# Side-chain replacements in a nanobody directed at uracil-DNA glycosylase

A helical phenylalanine, surrounded by nonpolar nanobody side chains, lay at the centre of the modelled site on uracil-DNA glycosylase from Mycoplasmopsis cynos. All structures were computer-generated, and all effects on binding were predicted from them rather than measured.

Target sequence: MLIVLAFSTGHIKTPASLKNIFIELKKDYPNVKIGTNSLLGWAKQKILLLNSVFTVVMNQPNSHRKIGWEEFVKSIIIEIIKANENVLILTLGNQANYVLNQVLKVAKLDPKNIFKLSHPSPLGYRHSFKDSHIFKTINNRLSELKIPEIDWNL

Starting nanobody sequence: EVQLQASGGGLVQAGGSLRLSCAASGRSIEDFIMAWFRQAPGKEREFVTAIIVRYGIKSYTDSVKGRFTISRDNAKNTVYLEMNSLKPEDTAVYYCATIAGVAGSGGQVLGAEAYWGQGTQVTVSS

Numbering was sequential along each chain, with no antibody scheme applied. The central phenylalanine, target F72, was met by binder I33, F37, F47, A50 and I99. The binder's CDR2 loop lay along target residues S75 to A83, while CDR3 reached target W69, L39 and A43. Each round made two replacements in the running best, so neither could be judged alone.

## Round 1: Y55→F and I99→L

Once Y55→F (CDR2) and I99→L (CDR3) were made, the predicted interaction was undermined, and both were discarded. F55 still met target M1 and added K46, while L99 stayed against target W69 and F72. These contacts did not explain the decline, although binder V109 traded target K13 for L49.

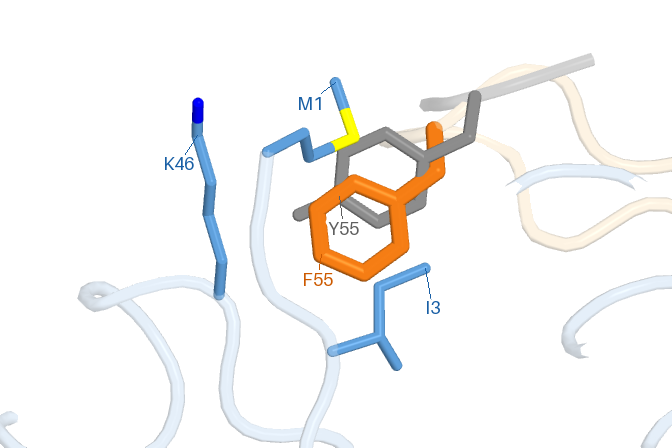
Y55→F beside target M1, I3 and K46, with the old side chain gray, the new one orange and target residues blue. These views use one predicted model apiece and draw its polar contacts as dashes; the discussion ignores those that don't recur across predictions.

## Round 2: Y55→L and I57→E

The binder was changed by Y55→L and I57→E in CDR2. A large predicted impairment followed, and the pair was dropped. L55 exchanged target M1 for K46. I57 had rested on target E79, I80 and A83, whereas E57 held no stable contact, plausibly because a carboxylate suited neither the nonpolar surface nor the nearby acid. The pose moved, and binder S59 lost a hydrogen bond to target S75.

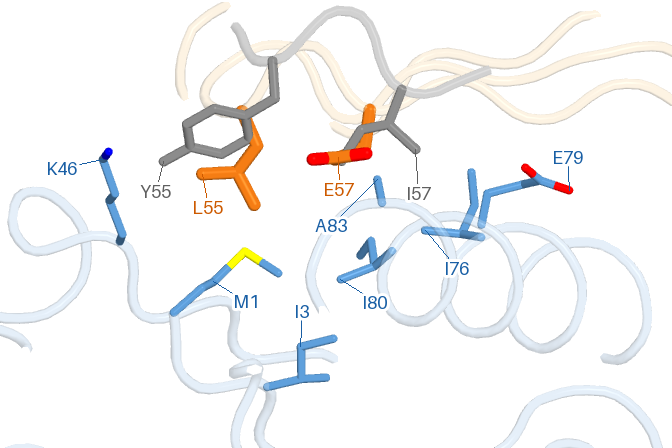
I57→E and Y55→L with target M1, K46, E79, I80 and A83.

## Round 3: Y55→S and A112→I

With Y55→S and A112→I (CDR3), affinity was expected to hold about steady, so the running best stood. The small serine gave up target M1, while I112 reached target L50 and N51 in an altered pose, where alanine had only grazed S52. Loss and gain may have cancelled.

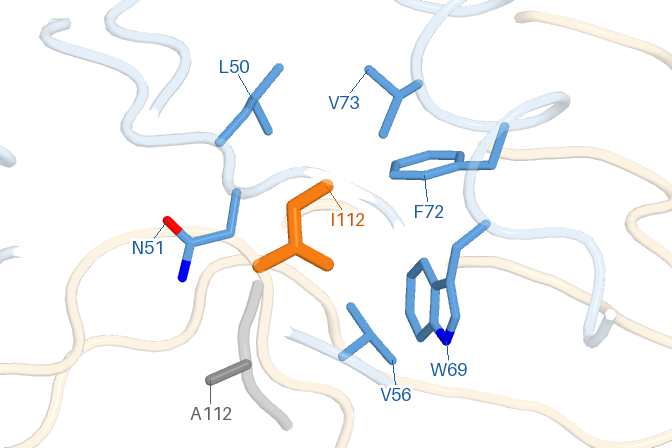
A112→I near target L50, N51 and W69, with the old binder laid onto the new pose.

## Round 4: I52→M and A114→L

In the modelled complex, I52→M (CDR2) with A114→L (CDR3) sharply reduced affinity and was rejected. M52 kept target I76 but swapped I80 for L48. L114 reached only target W69, as alanine had. The pose changed and binder I57 left target A83, suggesting that the longer side chains fitted poorly.

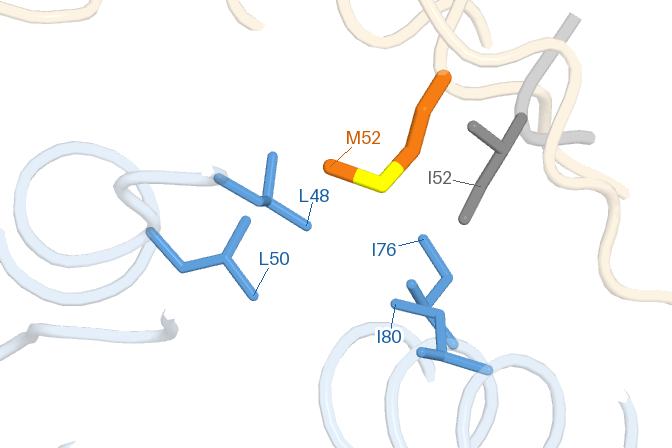
I52→M among target L48, L50, I76 and I80.

## Round 5: G107→V and L110→I

Predicted affinity for the CDR3 variant G107→V with L110→I went down, and it was set aside. Position 107 remained peripheral, whereas I110, unlike leucine, lay against target N51 and formed a backbone hydrogen bond to it. The binder also repositioned, gaining contact with target W69 but losing I57's contact with target A83 and V109's with target K13, which may have outweighed the gains.

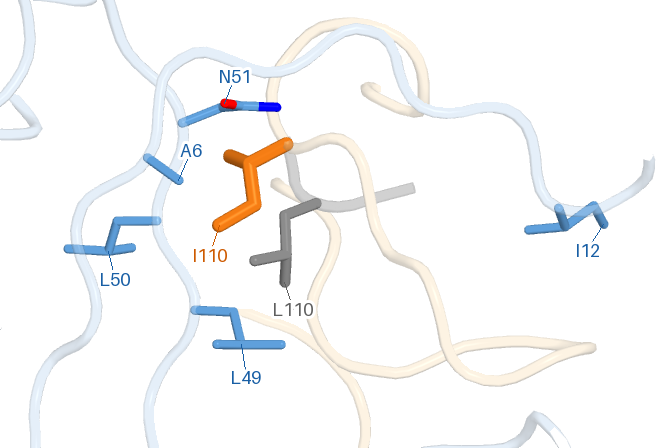
L110→I near target L49, L50 and N51.

## Round 6: G101→I and V102→I

G101→I and V102→I in CDR3 appeared to have little effect on predicted binding and were not retained. Both original residues had only brushed target L49. I101 now met target L48, and I102 met target A43 and L49, so added nonpolar contact did not guarantee a benefit.

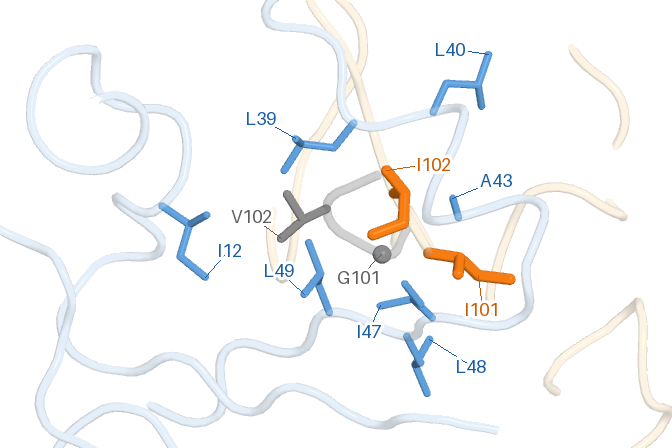
V102→I and G101→I with target A43, L48 and L49.

## Round 7: Y55→R and I57→L

Once Y55→R and I57→L were introduced, the modelled interaction weakened, leaving the starting design in place. R55 still touched target M1 but put a positive charge in the vicinity of target K46, a likely liability. L57 kept target E79 and I80 but missed A83, and the pose shifted.

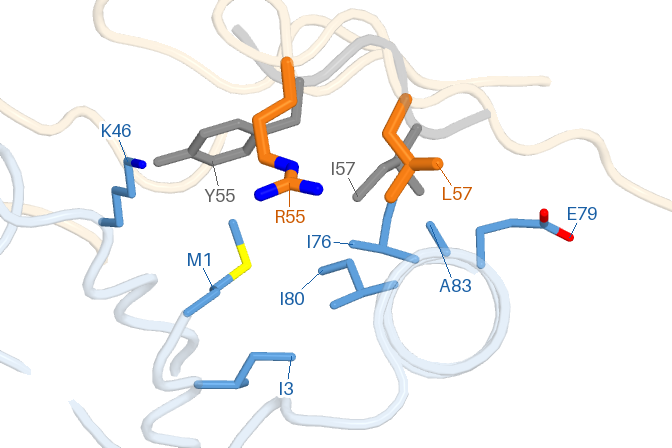
I57→L and Y55→R with target M1, K46, E79, I80 and A83.

## Round 8: Y55→E and V102→L

The binder received Y55→E and V102→L. Predicted binding was enhanced, and this variant became the running best. E55 preserved the contact with target M1 and added a salt bridge to target K46, which no earlier residue at this position could form. L102 only skimmed target A43, so charge pairing seemed the likelier contributor.

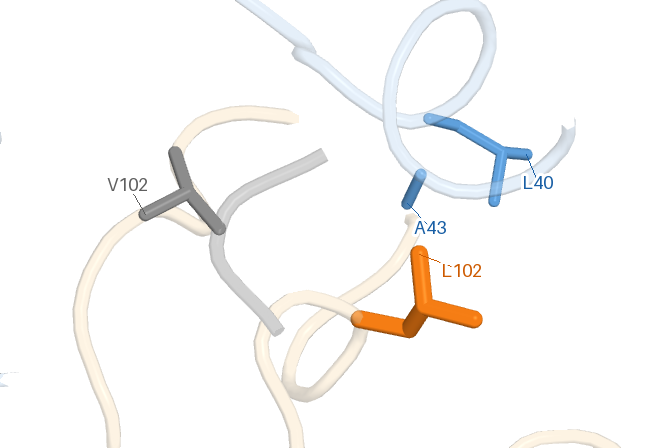
V102→L near target L40 and A43, with the old binder laid onto the new pose.

## Round 9: K58→I and E113→D

With K58→I (CDR2) and E113→D (CDR3), affinity was predicted to rise, and both were carried forward. Position 58 stayed at the fringe of target E79, while the shorter acid at 113 grazed target V56 instead of H11 and M58. Elsewhere, binder E55 gained target L2 and binder I33 lost target L48. The contacts offered no clear cause.

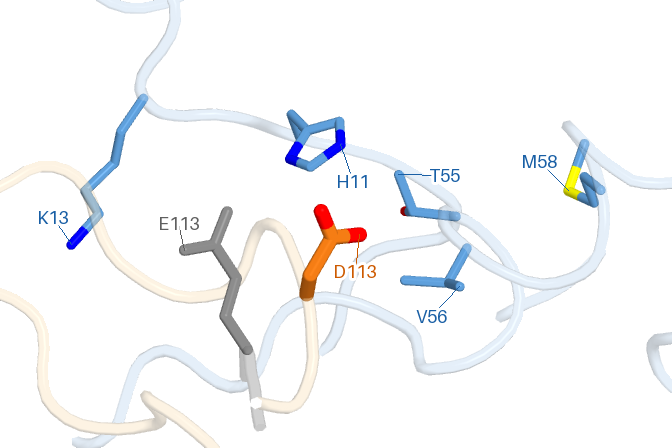
E113→D near target H11, V56 and M58.

## Round 10: E55→I and I99→V

In the computed complex, E55→I with I99→V reduced affinity and was not adopted. V99 still met target W69 and F72. I55 kept target L2 but forfeited the glutamate's salt bridge to K46 and its hydrogen bond to the M1 backbone, consistent with a preference for an acid there.

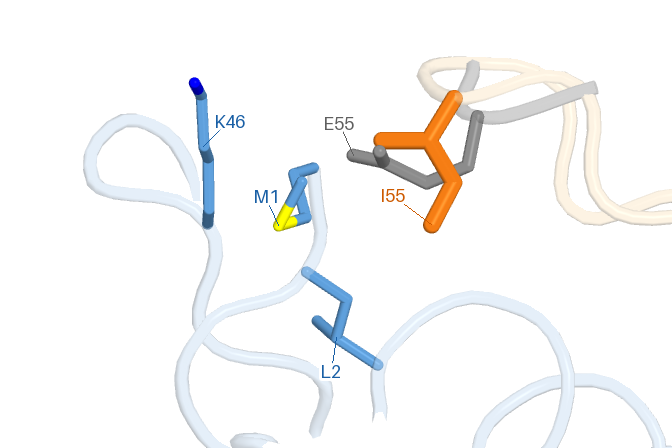
E55→I beside target M1, L2 and K46.

## Round 11: I99→R and A112→N

Predicted affinity for I99→R with A112→N went down steeply, and the running best was kept. R99 remained against target W69 and F72, where a charge was probably costly to bury. N112 lost even alanine's marginal contacts. As the pose moved, binder F37 left target F72 and binder R45 lost its backbone hydrogen bond with target G68.

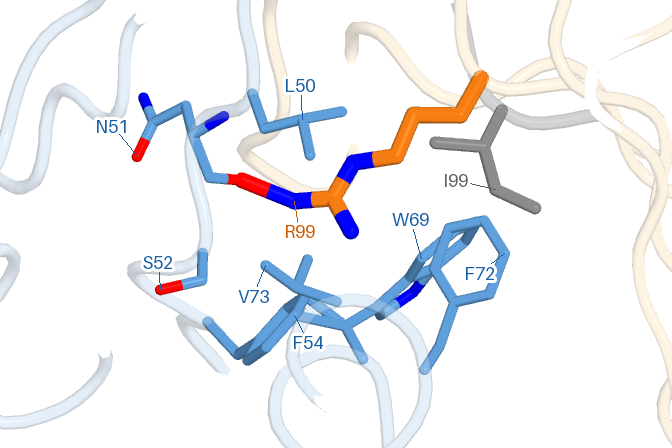
I99→R among target L50, N51, W69 and F72.

## Round 12: I52→V and G101→R

I52→V with G101→R appeared to impair modelled binding and was discarded. The shorter V52 reached target I76 but not I80. R101 lay against target L48 in a changed pose, without the backbone hydrogen bond that glycine had by then formed with target L49. Either loss could have contributed.

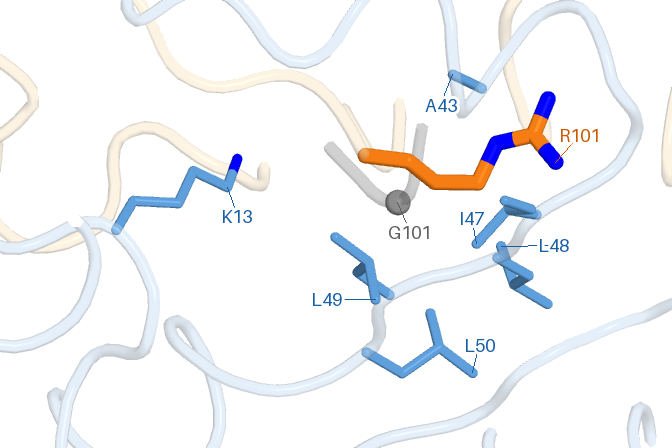
G101→R near target K13, L48 and L49.

## Round 13: I52→T and A114→V

Once I52→T and A114→V were made, the predicted interaction was severely undermined, and neither was kept. T52 still met target I76 and I80 but brought a hydroxyl to that nonpolar pair, probably a poor match. V114 gained no partner beyond target W69. The binder shifted, and its E55 lost the salt bridge to target K46.

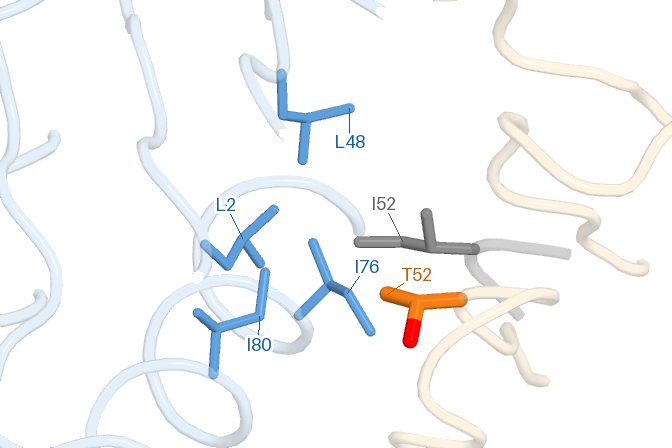
I52→T beside target L48, I76 and I80.

## Round 14: I29→F and L110→P

The binder was altered by I29→F (CDR1) and L110→P. Predicted binding improved, making this the running best. Position 29 had no lasting target contact before or after, and P110 merely brushed target V57, whereas leucine had by then rested on target K13. In the new pose, binder G101 hydrogen-bonded through its backbone to target K13 and binder I33 regained target L48, although binder R54 approached the like-charged target K44. The benefit was presumably indirect, perhaps through proline restraining CDR3.

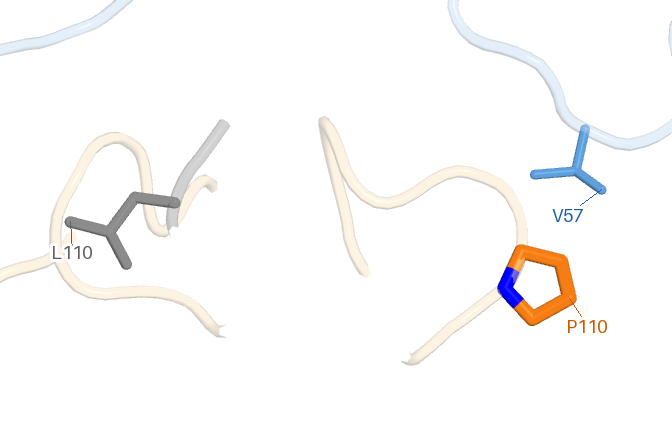
L110→P near target V57, with the old binder laid onto the new pose.

## Round 15: I58→Y and D113→A

With I58→Y and D113→A, affinity was expected to fall sharply, and the pair was rejected. Y58 stayed marginal to target E79. D113 had come to hydrogen-bond with target N51, and alanine lost that contact, a plausible cause. The pose also changed, and binder E55 lost its hydrogen bonds to the backbone of target M1 and L2.

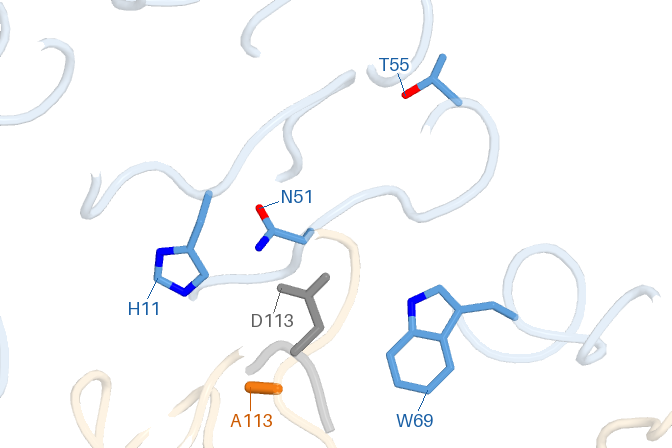
D113→A near target H11, N51, T55 and W69.

## Round 16: F32→L and P110→K

In the modelled complex, F32→L (CDR1) with P110→K lowered affinity and was dropped. Position 32 remained without a stable target contact, and K110 grazed target V57 as proline had. Binder E55 again lost its hydrogen bonds to the target backbone, suggesting an indirect effect through loop shape.

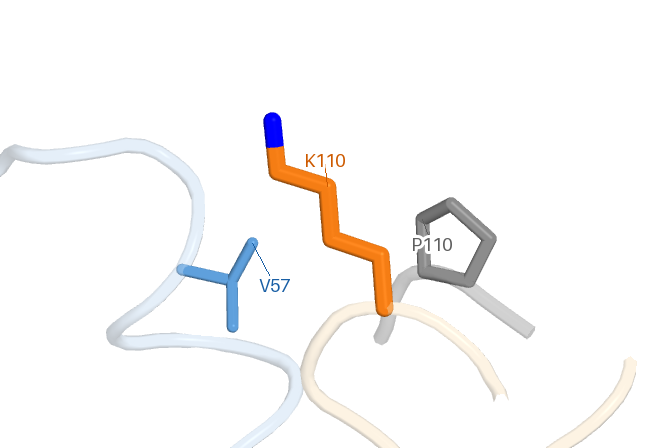
P110→K near target V57.

## Round 17: I52→S and G104→R

Predicted affinity for I52→S with G104→R (CDR3) dropped greatly, so the running best stood. The complex could not be modelled reliably, leaving the new contacts unknown. I52 had covered target I76 and I80, which serine seemed too small and polar to do, and G104 had formed a backbone hydrogen bond to target K13, whose charge might have repelled arginine.

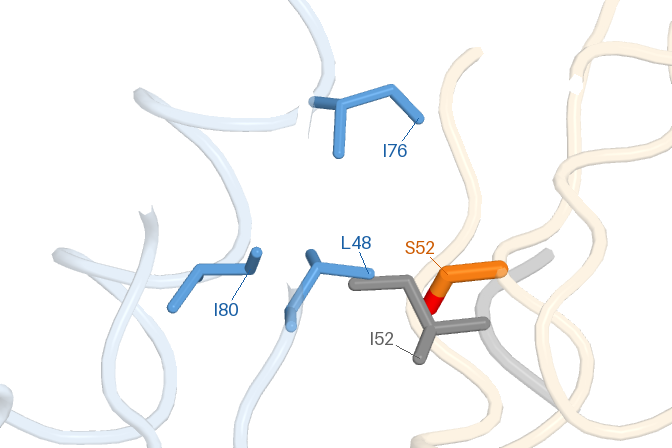
I52→S with target L48, I76 and I80.

## Round 18: G106→S and D113→F

G106→S and D113→F in CDR3 appeared to impair predicted binding severely and were discarded. S106 lost glycine's faint contact with target K13. F113, like alanine earlier, could not replace the hydrogen bond to target N51 and found no stable partner. Binder E55 also lost its hydrogen bonds to target M1 and L2.

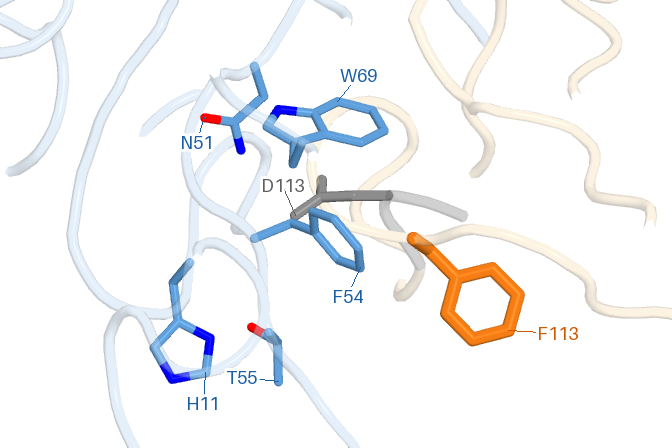
D113→F near target H11, N51, F54 and W69.

## The resulting design and the target's preferences

The best design overall came from round 14 and carried I29→F, Y55→E, K58→I, V102→L, L110→P and E113→D. Its interface was modelled with confidence, and it was predicted to bind far better than the starting nanobody.

Final sequence: EVQLQASGGGLVQAGGSLRLSCAASGRSFEDFIMAWFRQAPGKEREFVTAIIVREGIISYTDSVKGRFTISRDNAKNTVYLEMNSLKPEDTAVYYCATIAGLAGSGGQVPGADAYWGQGTQVTVSS

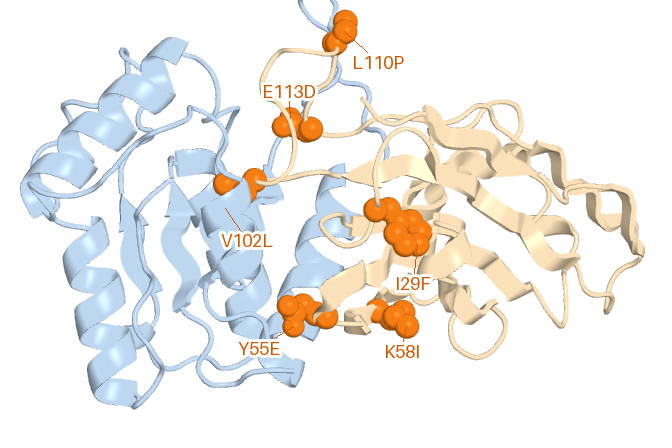
The final complex, with the target pale blue, the binder pale orange and side chains differing from the start as orange spheres.

The predictions favored a nonpolar core. Binder I33, F37, F47, A50 and I99 surrounded target F72, I99 and the small A114 met target W69, and I52 and I57 covered the helix from target I76 to A83. Every variant that replaced isoleucine at 52, 57 or 99 fared worse, though each carried a second replacement. Binder L102, initially peripheral, finally lay among target L39, W42, A43, I47 and L49.

Around this core, the predictions favored acids at binder positions 55 and 113. E55 first paired with target K46 but in the final model hydrogen-bonded to the backbone of target M1 and L2, while D113 bonded to target N51. They also favored proline at 110 and glycines at 101 and 104, whose backbones engaged target K13. The changes to avoid, by the same predictions, were polar or charged residues in the core, larger side chains at 114, and loss of either acid.